# Nanobody variants against holo-[acyl-carrier-protein] synthase

The target was holo-[acyl-carrier-protein] synthase from Actinomycetota.

Target sequence: MPVIGVGIDVADLGRFEASLARTPGLRDRLFTPAERERPIASLAARFAAKEALAKALGAPTGMAWHDAEVVSESSGRPRFELRGTVLARASELGVVSVHLSLSHDAGIASAMVVLES

Starting nanobody, numbered sequentially along the chain: QLQLVESGGGLVQAGGSLRLSCTASGSSQYLGWFRQGPGKEREFVAYIRTSDDSTYYADSVKGRFTISRDNAKNTLYLQMNSLKSEDTAVYYCAAADYYYGRIEIVWGKGTRVTVSS

Predicted complex (target, then binder):
């Protein structure tokens, strides 16, 4: 199955936390209710995941943050639940499989996204 | 095996209206319309989520196109008003399911819409 998009993003935990504190309502704009209550390192990784996904999809305009929810499988492995704007864009590109990996260490969170057709 | 059969395409003058229909042989999480204009890549038009009938539209058609469905007839509709020459395309009905990080889409054969100036 060919790879048709890749994306990577990193977020500084301290800078991300400061951004949330500085801007009331940003947490709600970026994260679904199911995502919001996670620790700051987890939220930073999820932010990086959504940025990485946008890059893999060709940085389209008009994608909604809530349309790419990061959920945890019972194993703890993260995956996307796609809907609305994000599902529409992935469908346009012929995406069949969406892969996600998250990590954080040394004060940064990172995410990698691979799209296969 | 899910099958999708479109109808309602044709020639229409700019500013006019046209209604497309798609009869589905089964159900999916999402039903929608995509289109491919001459020399262009396939693009998203509209989706409806079958669980709650929530809708999403591409920016280029918002306010002009309305997606709806009749559950009793298992039929999806696209009402296209205020048609423009750039709406000329083959319109494809699509049924999509999203499952364990996979997007599964079934496509109709398409119906041609030509908007004359």
């Amino acid at each position: 199955m060919p790879v048709i998009g890749v994306g990577i993003d990193v977020a500084d935990l301290g800078r991300f936390e400061a951004s949330l504190a500085r801007t009331p309502g940003l947490r709600d704009r970026l994260f679904t209710p199911a995502e919001r209550e996670r620790p700051i390192a987890s939220l930073a990784a999820r932010f990086a995941a959504k940025e990485a996904l946008a890059k893999a999809l060709g940085a389209p305009t008009g994608m909604a943050w809530h349309d790419a929810e990061v959920v945890s499988e019972s194993s703890g492995r993260p995956r996307f639940e796609l809907r609305g704007t994000v599902l529409a864009r992935a469908s346009e590109l012929g995406v069949v499989s969406v892969h996600l990996s998250l990590s954080h260490d040394a004060g940064i969170a990172s995410a990698m996204v691979v799209l296969e057709s | 095996q899910l099958q999708l059969v479109e109808s309602g395409g044709g020639l229409v003058q700019a500013g006019g209206s046209l209604r497309l229909s798609c009869t589905a042989s089964g159900s999916s999480q999402y039903l929608g319309w995509f289109r491919q204009g001459p020399g262009k890549e396939r693009e998203f038009v509209a989706y409806i989520r079958t669980s709650d009938d929530s809708t999403y539209y591409a920016d280029s058609v918002k306010g002009r196109f309305t997606i709806s469905r009749d559950n009793a007839k298992n039929t999806l509709y696209l009402q296209m008003n205020s048609l423009k020459s750039e709406d000329t395309a083959v319109y494809y009905c699509a049924a999509a399911d999203y499952y364990y990080g996979r997007i599964e889409i079934v496509w109709g054969k398409g119906t041609r819409v030509t908007v004359s100036s």

All structures and binding effects described here were computed, and experiments might show something different.

## Binder loop positions 100, 101 and 105

Trial 1 introduced G101F into the starting design, the first reference. Binder Gly101 had formed a backbone-to-backbone hydrogen bond with target Val98. The mutation was predicted to be very harmful. The variant could not be placed reliably on the target, possibly because a large ring was hard to accommodate where the two backbones met.

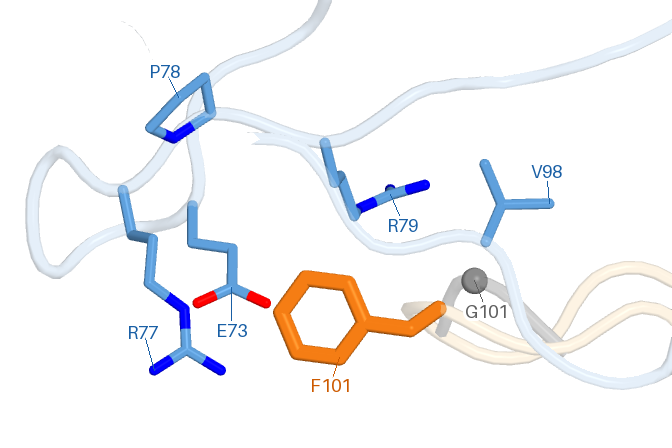
G101F near target Glu73, Arg79 and Val98, with the old side chain in gray, the new one in orange and target residues in blue. Throughout, dashed lines are the polar contacts of just the one model drawn; the description keeps to bonds found in a majority of the models.

Trial 2 combined Y100R and G101S. Binder Tyr100 had made no consistent contact, while Gly101 bonded to target Val98. The pair was expected to enhance affinity greatly, and the variant became the reference. Ser101 kept the backbone bond, and Arg100 only grazed target Arg79. These contacts did not explain so large a gain.

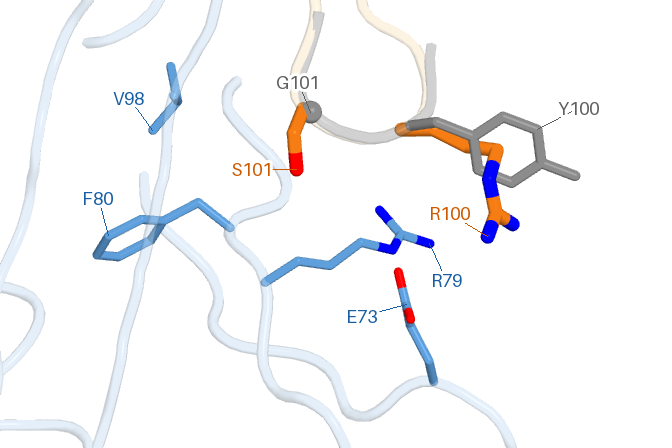
Y100R and G101S with target Glu73, Arg79, Phe80 and Val98.

Trial 3 applied S101G, reverting the serine whose backbone paired with target Val98. The result was a poorer predicted binder and was set aside. Glycine made the same hydrogen bond, so the advantage of serine may have come from limiting the flexibility of the loop.

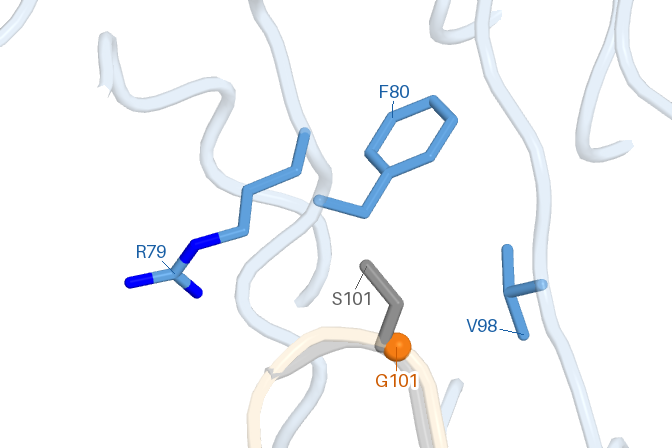
S101G beside target Arg79, Phe80 and Val98.

Trial 4 paired S101G with I105N. In the reference, binder Ser101 bonded to target Val98, and Ile105 had no stable partner. The calculation favored this variant, and both mutations were carried forward with Arg100. Gly101 retained the backbone bond, while Asn105 lay against target Ser91 and hydrogen-bonded to it. Elsewhere, binder Tyr30 gained contact with target Arg83, and binder Ile103 lost contact with target Ala90. Because S101G alone had been disfavored, the gain pointed to Asn105, whose amide probably suited the serine hydroxyl better than a hydrocarbon did.

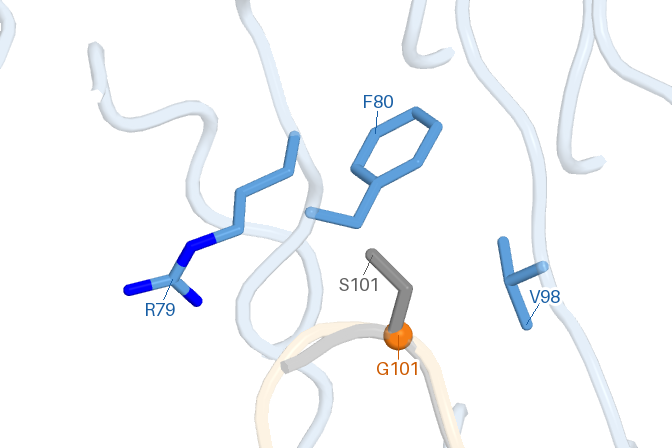
S101G, one of the two mutations in this trial, with target Arg79, Phe80 and Val98.

## The target surface from Gly84 to Ser91

Trial 5 replaced two binder tyrosines through Y30I and Y47T. Tyr30 had rested against target Arg83, Gly84 and Leu87 and hydrogen-bonded to the Gly84 backbone. Tyr47 had touched Ala88 and bonded to Ser91 on the target helix. The double mutant was strongly disfavored, and no dependable binding arrangement emerged. Short, branched side chains probably could not reach as far as the tyrosines, although the loss could not be assigned to either site.

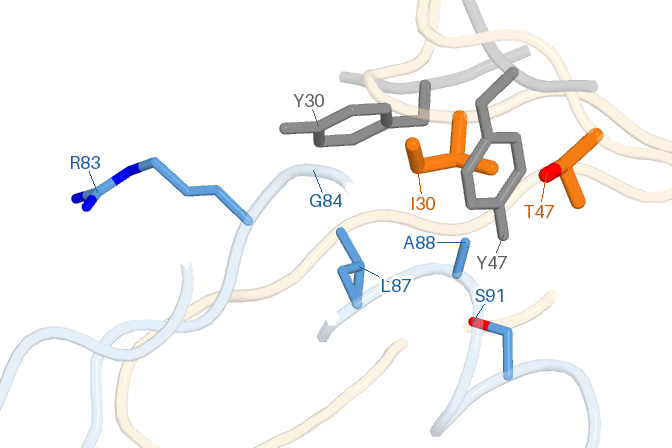
Y30I and Y47T facing target Arg83, Gly84, Leu87, Ala88 and Ser91.

Trial 6 tested Y30R with N105S, changing the binder's ring beside target Gly84 and Leu87 and its amide bonded to target Ser91. A large reduction in affinity was expected. The modelled complex was too uncertain to give contacts. Arginine may have been unwelcome near the positive charge of target Arg83, and serine may have been too short to stand in for asparagine.

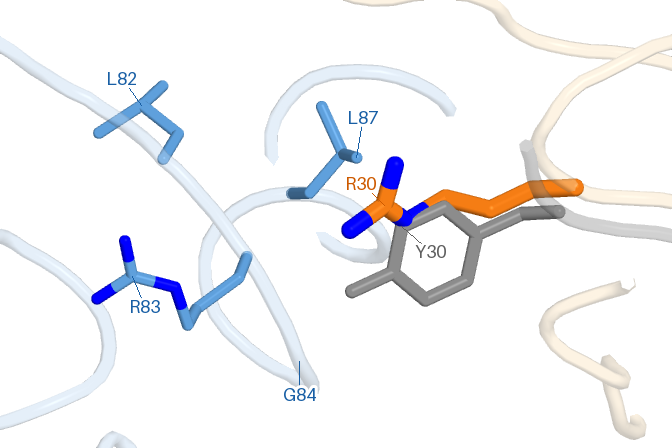
Y30R among target Leu82, Arg83, Gly84 and Leu87.

Trial 7 made Y30F and N105W at the same two positions, which had hydrogen-bonded to target Gly84 and Ser91, respectively. This was a much poorer predicted binder, with no well-defined position on the target. Phenylalanine lacks the tyrosine hydroxyl and tryptophan is far bulkier than asparagine, so either change could have been responsible.

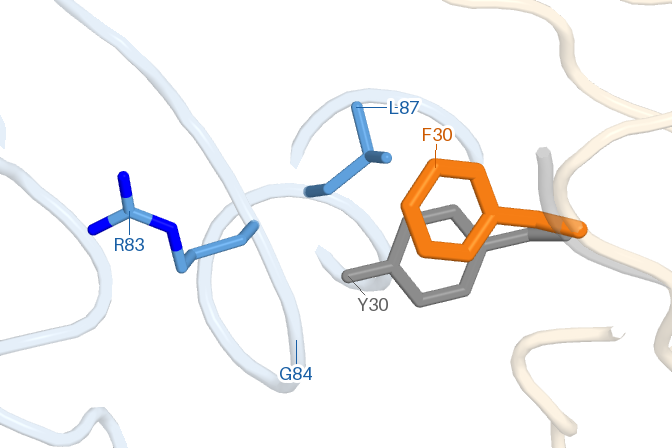
Y30F, superimposed on the earlier design's pose, with target Arg83, Gly84 and Leu87.

Trial 8 introduced A96T at a binder alanine that had only brushed target Ser91. The mutation was predicted to be helpful and joined the reference. Thr96 packed against target Leu87, and binder Tyr56 gained a contact with target Thr85. The somewhat larger side chain probably filled space beside the leucine that alanine had left open.

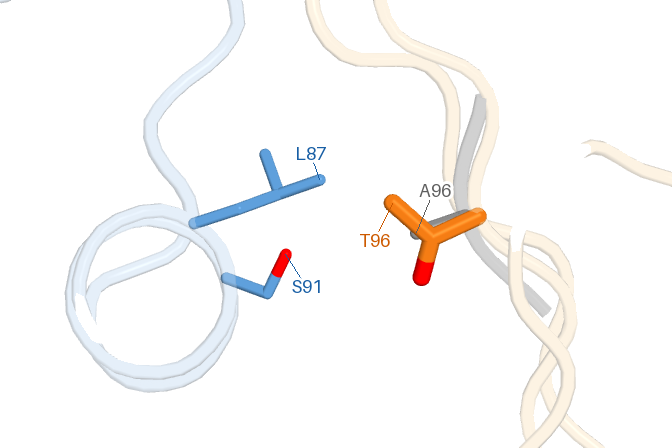
A96T next to target Leu87 and Ser91.

Trial 9 combined Y30K and Y47T. In the updated reference, both binder tyrosines touched target Leu87. Tyr30 also bonded to the target's Gly84 backbone, and Tyr47 contacted its Ala88 and bonded to its Ser91. The calculation heavily disfavored the pair and gave no trustworthy complex. As in trial 5, removing two rings and their hydrogen bonds probably left too little to hold the helix.

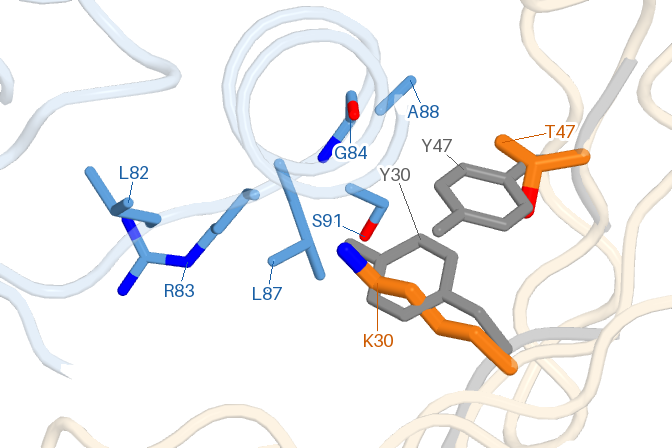
Y30K and Y47T, overlaid on the earlier design's pose, near target Gly84, Leu87, Ala88 and Ser91.

Trial 10 used Y30F and N105I to remove the polar groups from two binder residues that had bonded to target Gly84 and Ser91. These mutations were expected to reduce affinity sharply. The binding geometry was again unresolved. Since a ring remained at position 30, and isoleucine at 105 had been compatible with earlier modelled complexes, the result suggested a role for the Tyr30 hydroxyl without isolating it.

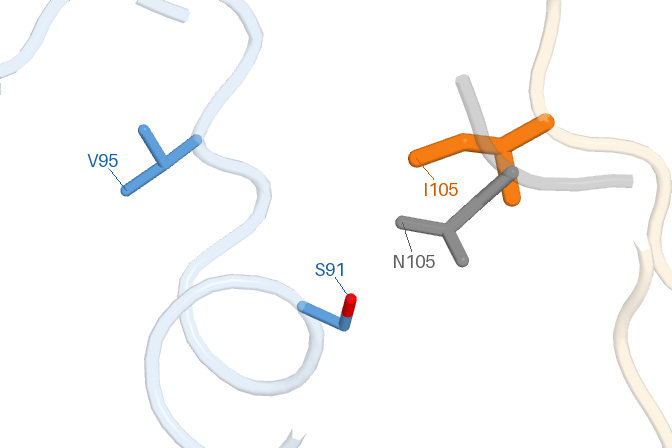
N105I, placed on the earlier design's pose, with target Ser91 and Val95.

## The target strands and neighboring side chains

Trial 11 introduced S54R and R102K. Binder Ser54 had no persistent contact, and Arg102 lightly touched target Val96 and Ser97. The pair was predicted to be harmless but offered no gain and was not retained. Arg54 found no partner, while Lys102 hydrogen-bonded to target Ser97. That bond may have done little more than replace one with water.

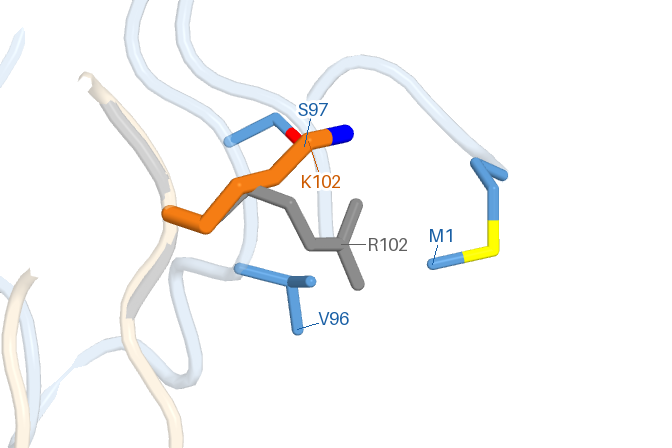
R102K with target Met1, Val96 and Ser97.

Trial 12 made I103F. Binder Ile103 had packed against target Leu87 and Val95 while pairing its backbone with target Val96. The variant was a far poorer predicted binder. Phe103 kept those interactions and added packing with target Leu82, Ala90 and Val96, but binder Tyr56 lost target Thr85. The ring may have crowded this hydrophobic site and shifted the nanobody, so touching more residues did not imply a better fit.

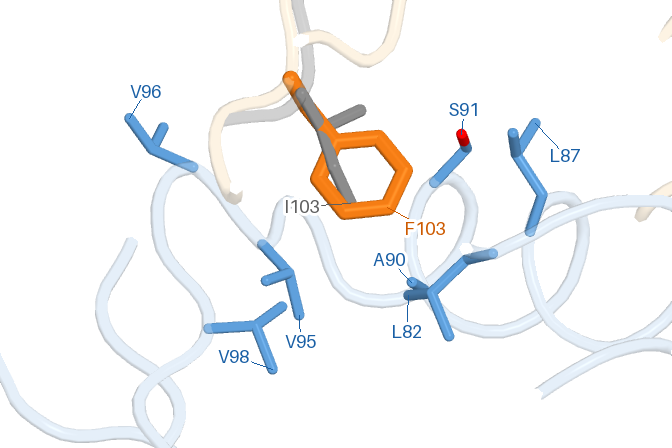
I103F amid target Leu82, Leu87, Ala90, Val95 and Val96.

Trial 13 combined Y98M and I103L. Binder Tyr98 had hydrogen-bonded to the backbone of target Phe80 and lain across Phe80, Glu81, Leu82 and Leu87, while binder Ile103 touched target Leu87 and Val95. The calculation disfavored the combination. Met98 kept only the two leucine contacts. Leu103 preserved the backbone bond and the Leu87 contact but exchanged target Val95 for Ala90 and Val96. Binder Arg100 also lost the salt bridge to target Glu73 that it made in the reference, and its closeness to target Arg79. Lost polar bonds were a plausible cause, though the two mutations were not separated.

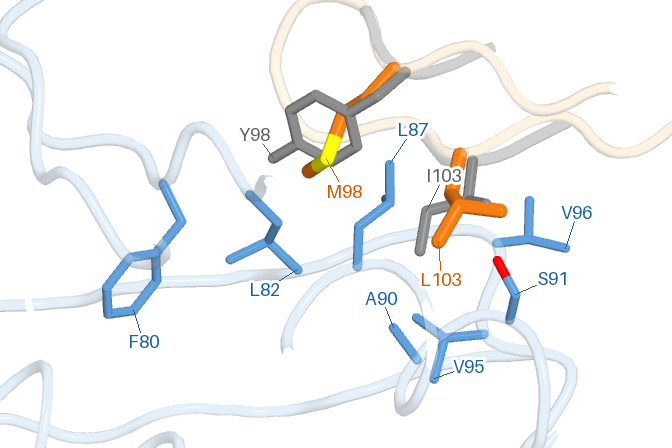
Y98M and I103L with target Phe80, Leu82, Leu87, Ala90, Val95 and Val96.

Trial 14 tested Y98I alone, replacing the tyrosine that bonded to target Phe80 and covered the adjoining strand. It was predicted to be harmful. Ile98 reached target Leu82 and Leu87 but neither Phe80 nor Glu81. As with methionine, hydrophobic contact with the leucines apparently could not make up for the reach and hydrogen bond of tyrosine.

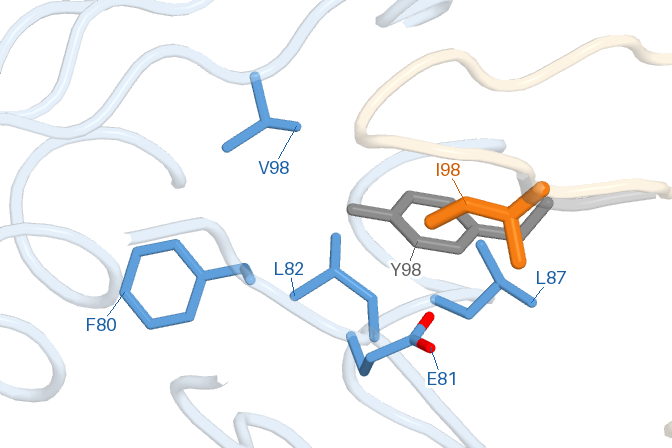
Y98I opposite target Phe80, Glu81, Leu82 and Leu87.

Trial 15 made R49Y at a binder arginine that sat near the like charge of target Arg83. Predicted affinity was essentially unchanged, and the reference kept Arg49. Tyr49 made no lasting contact with the target. Any repulsion between the arginines was probably weak, perhaps because solvent screened it.

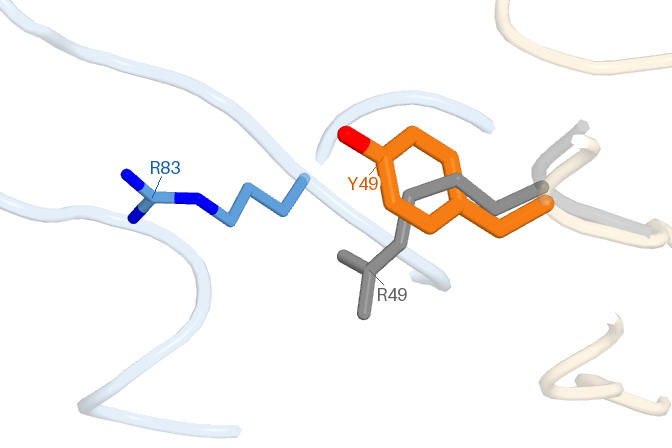
R49Y and target Arg83.

Trial 16 introduced R100W. Binder Arg100 had formed a salt bridge with target Glu73 while lying against the similarly charged target Arg79. The mutation was expected to reduce affinity. Trp100 rested on Glu73 but could not pair with its charge, suggesting that the salt bridge outweighed any repulsion from Arg79.

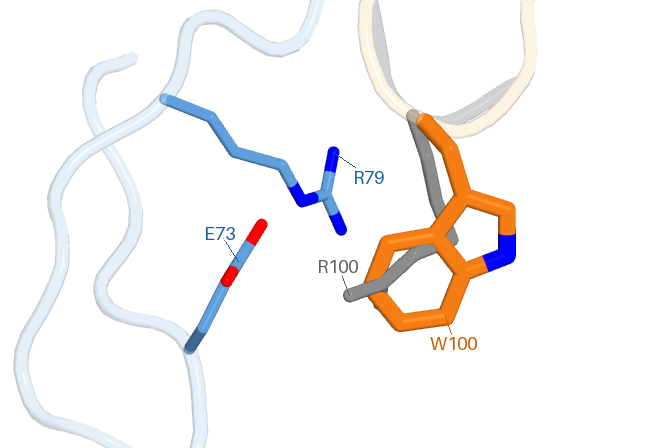
R100W with target Glu73 and Arg79.

Trial 17 combined Y98W and G101Y, at binder residues that had bonded to the backbones of target Phe80 and Val98, respectively. The outcome was a poorer predicted binder, although both bonds survived. Trp98 traded target Leu87 for Val98, Tyr101 touched target His99, and binder Arg100 gained a backbone hydrogen bond with target Arg79. A ring could therefore be accommodated at position 101 in this setting. The contacts did not readily explain the decline, though the added bulk may have strained the loop.

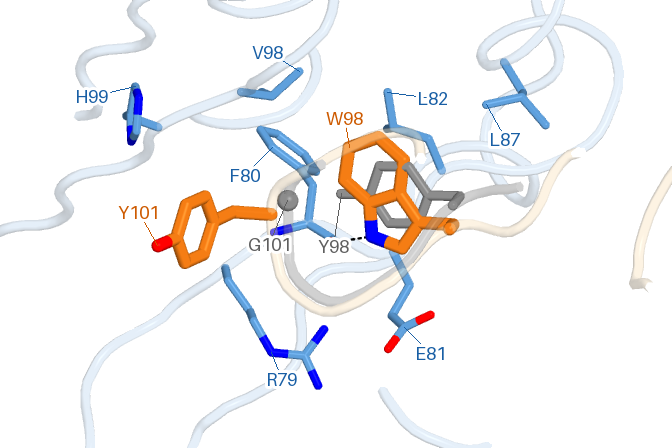
Y98W and G101Y near target Arg79, Phe80, Leu82, Leu87, Val98 and His99.

## Binder positions 56 and 103

Trial 18 made Y56F, removing the hydroxyl from a binder ring that lay against target Gly84 and Thr85. The mutation was predicted to be harmless, with no benefit, and was not adopted. Phe56 kept both contacts, so the ring alone appeared sufficient here.

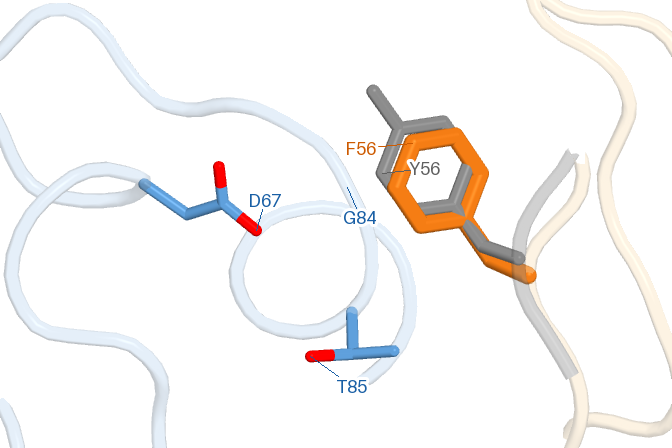
Y56F beside target Asp67, Gly84 and Thr85.

Trial 19 introduced I103P at the binder residue that touched target Leu87 and Val95 and paired with the Val96 backbone. The calculation strongly disfavored it and yielded no credible placement. Proline has no backbone amide hydrogen and restricts the shape of the chain, so it probably disrupted the pairing with the target strand.

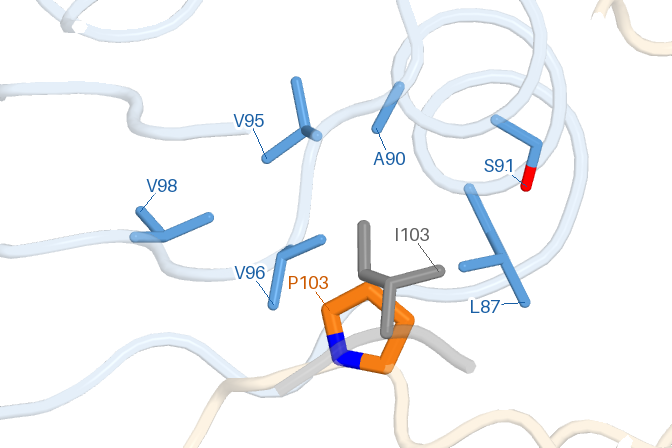
I103P with target Leu87, Ala90, Val95 and Val96.

## The overall interface

The highest-ranked design was the reference established in trial 8. It differed from the start by A96T, Y100R and I105N and was a far better predicted binder, with a confidently modelled interface.

Its sequence was: QLQLVESGGGLVQAGGSLRLSCTASGSSQYLGWFRQGPGKEREFVAYIRTSDDSTYYADSVKGRFTISRDNAKNTLYLQMNSLKSEDTAVYYCAATDYYRGRIENVWGKGTRVTVSS

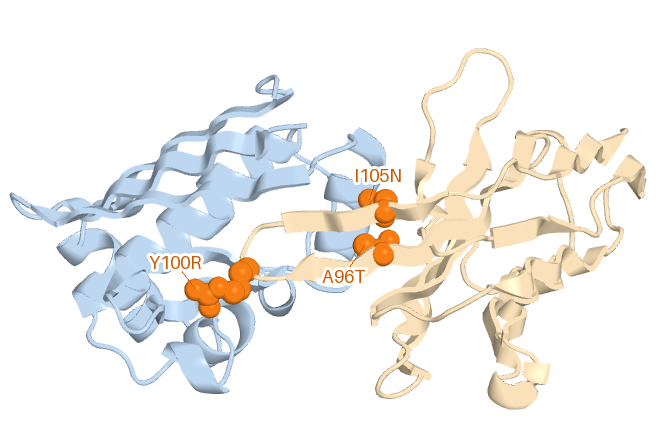
The whole final complex, with the target in pale blue, the binder in pale orange and side chains that differ from the start as orange spheres.

Around the target helix, the predictions favored binder side chains that combined packing with hydrogen bonding. Tyr30 bonded to target Gly84, Tyr47 and Asn105 bonded to target Ser91, and Thr96 added compact packing against target Leu87. Every variant lacking Tyr30 or Tyr47 was strongly disfavored, although neither was mutated alone. Binder Phe34 and Phe44 also contacted this helix but were never varied.

Along the target strands, the predictions favored tyrosine at binder position 98 to reach the Phe80 backbone, arginine at 100 to pair with Glu73, and isoleucine at 103 to fit against Leu87 and Val95. Position 101 did best with a small residue, and serine outranked glycine in their one direct comparison. The calculations argued against aliphatic residues at 98, tryptophan at 100, large rings at 101, and phenylalanine or proline at 103. The mutations tried at binder positions 49, 54, 56 and 102 made little predicted difference.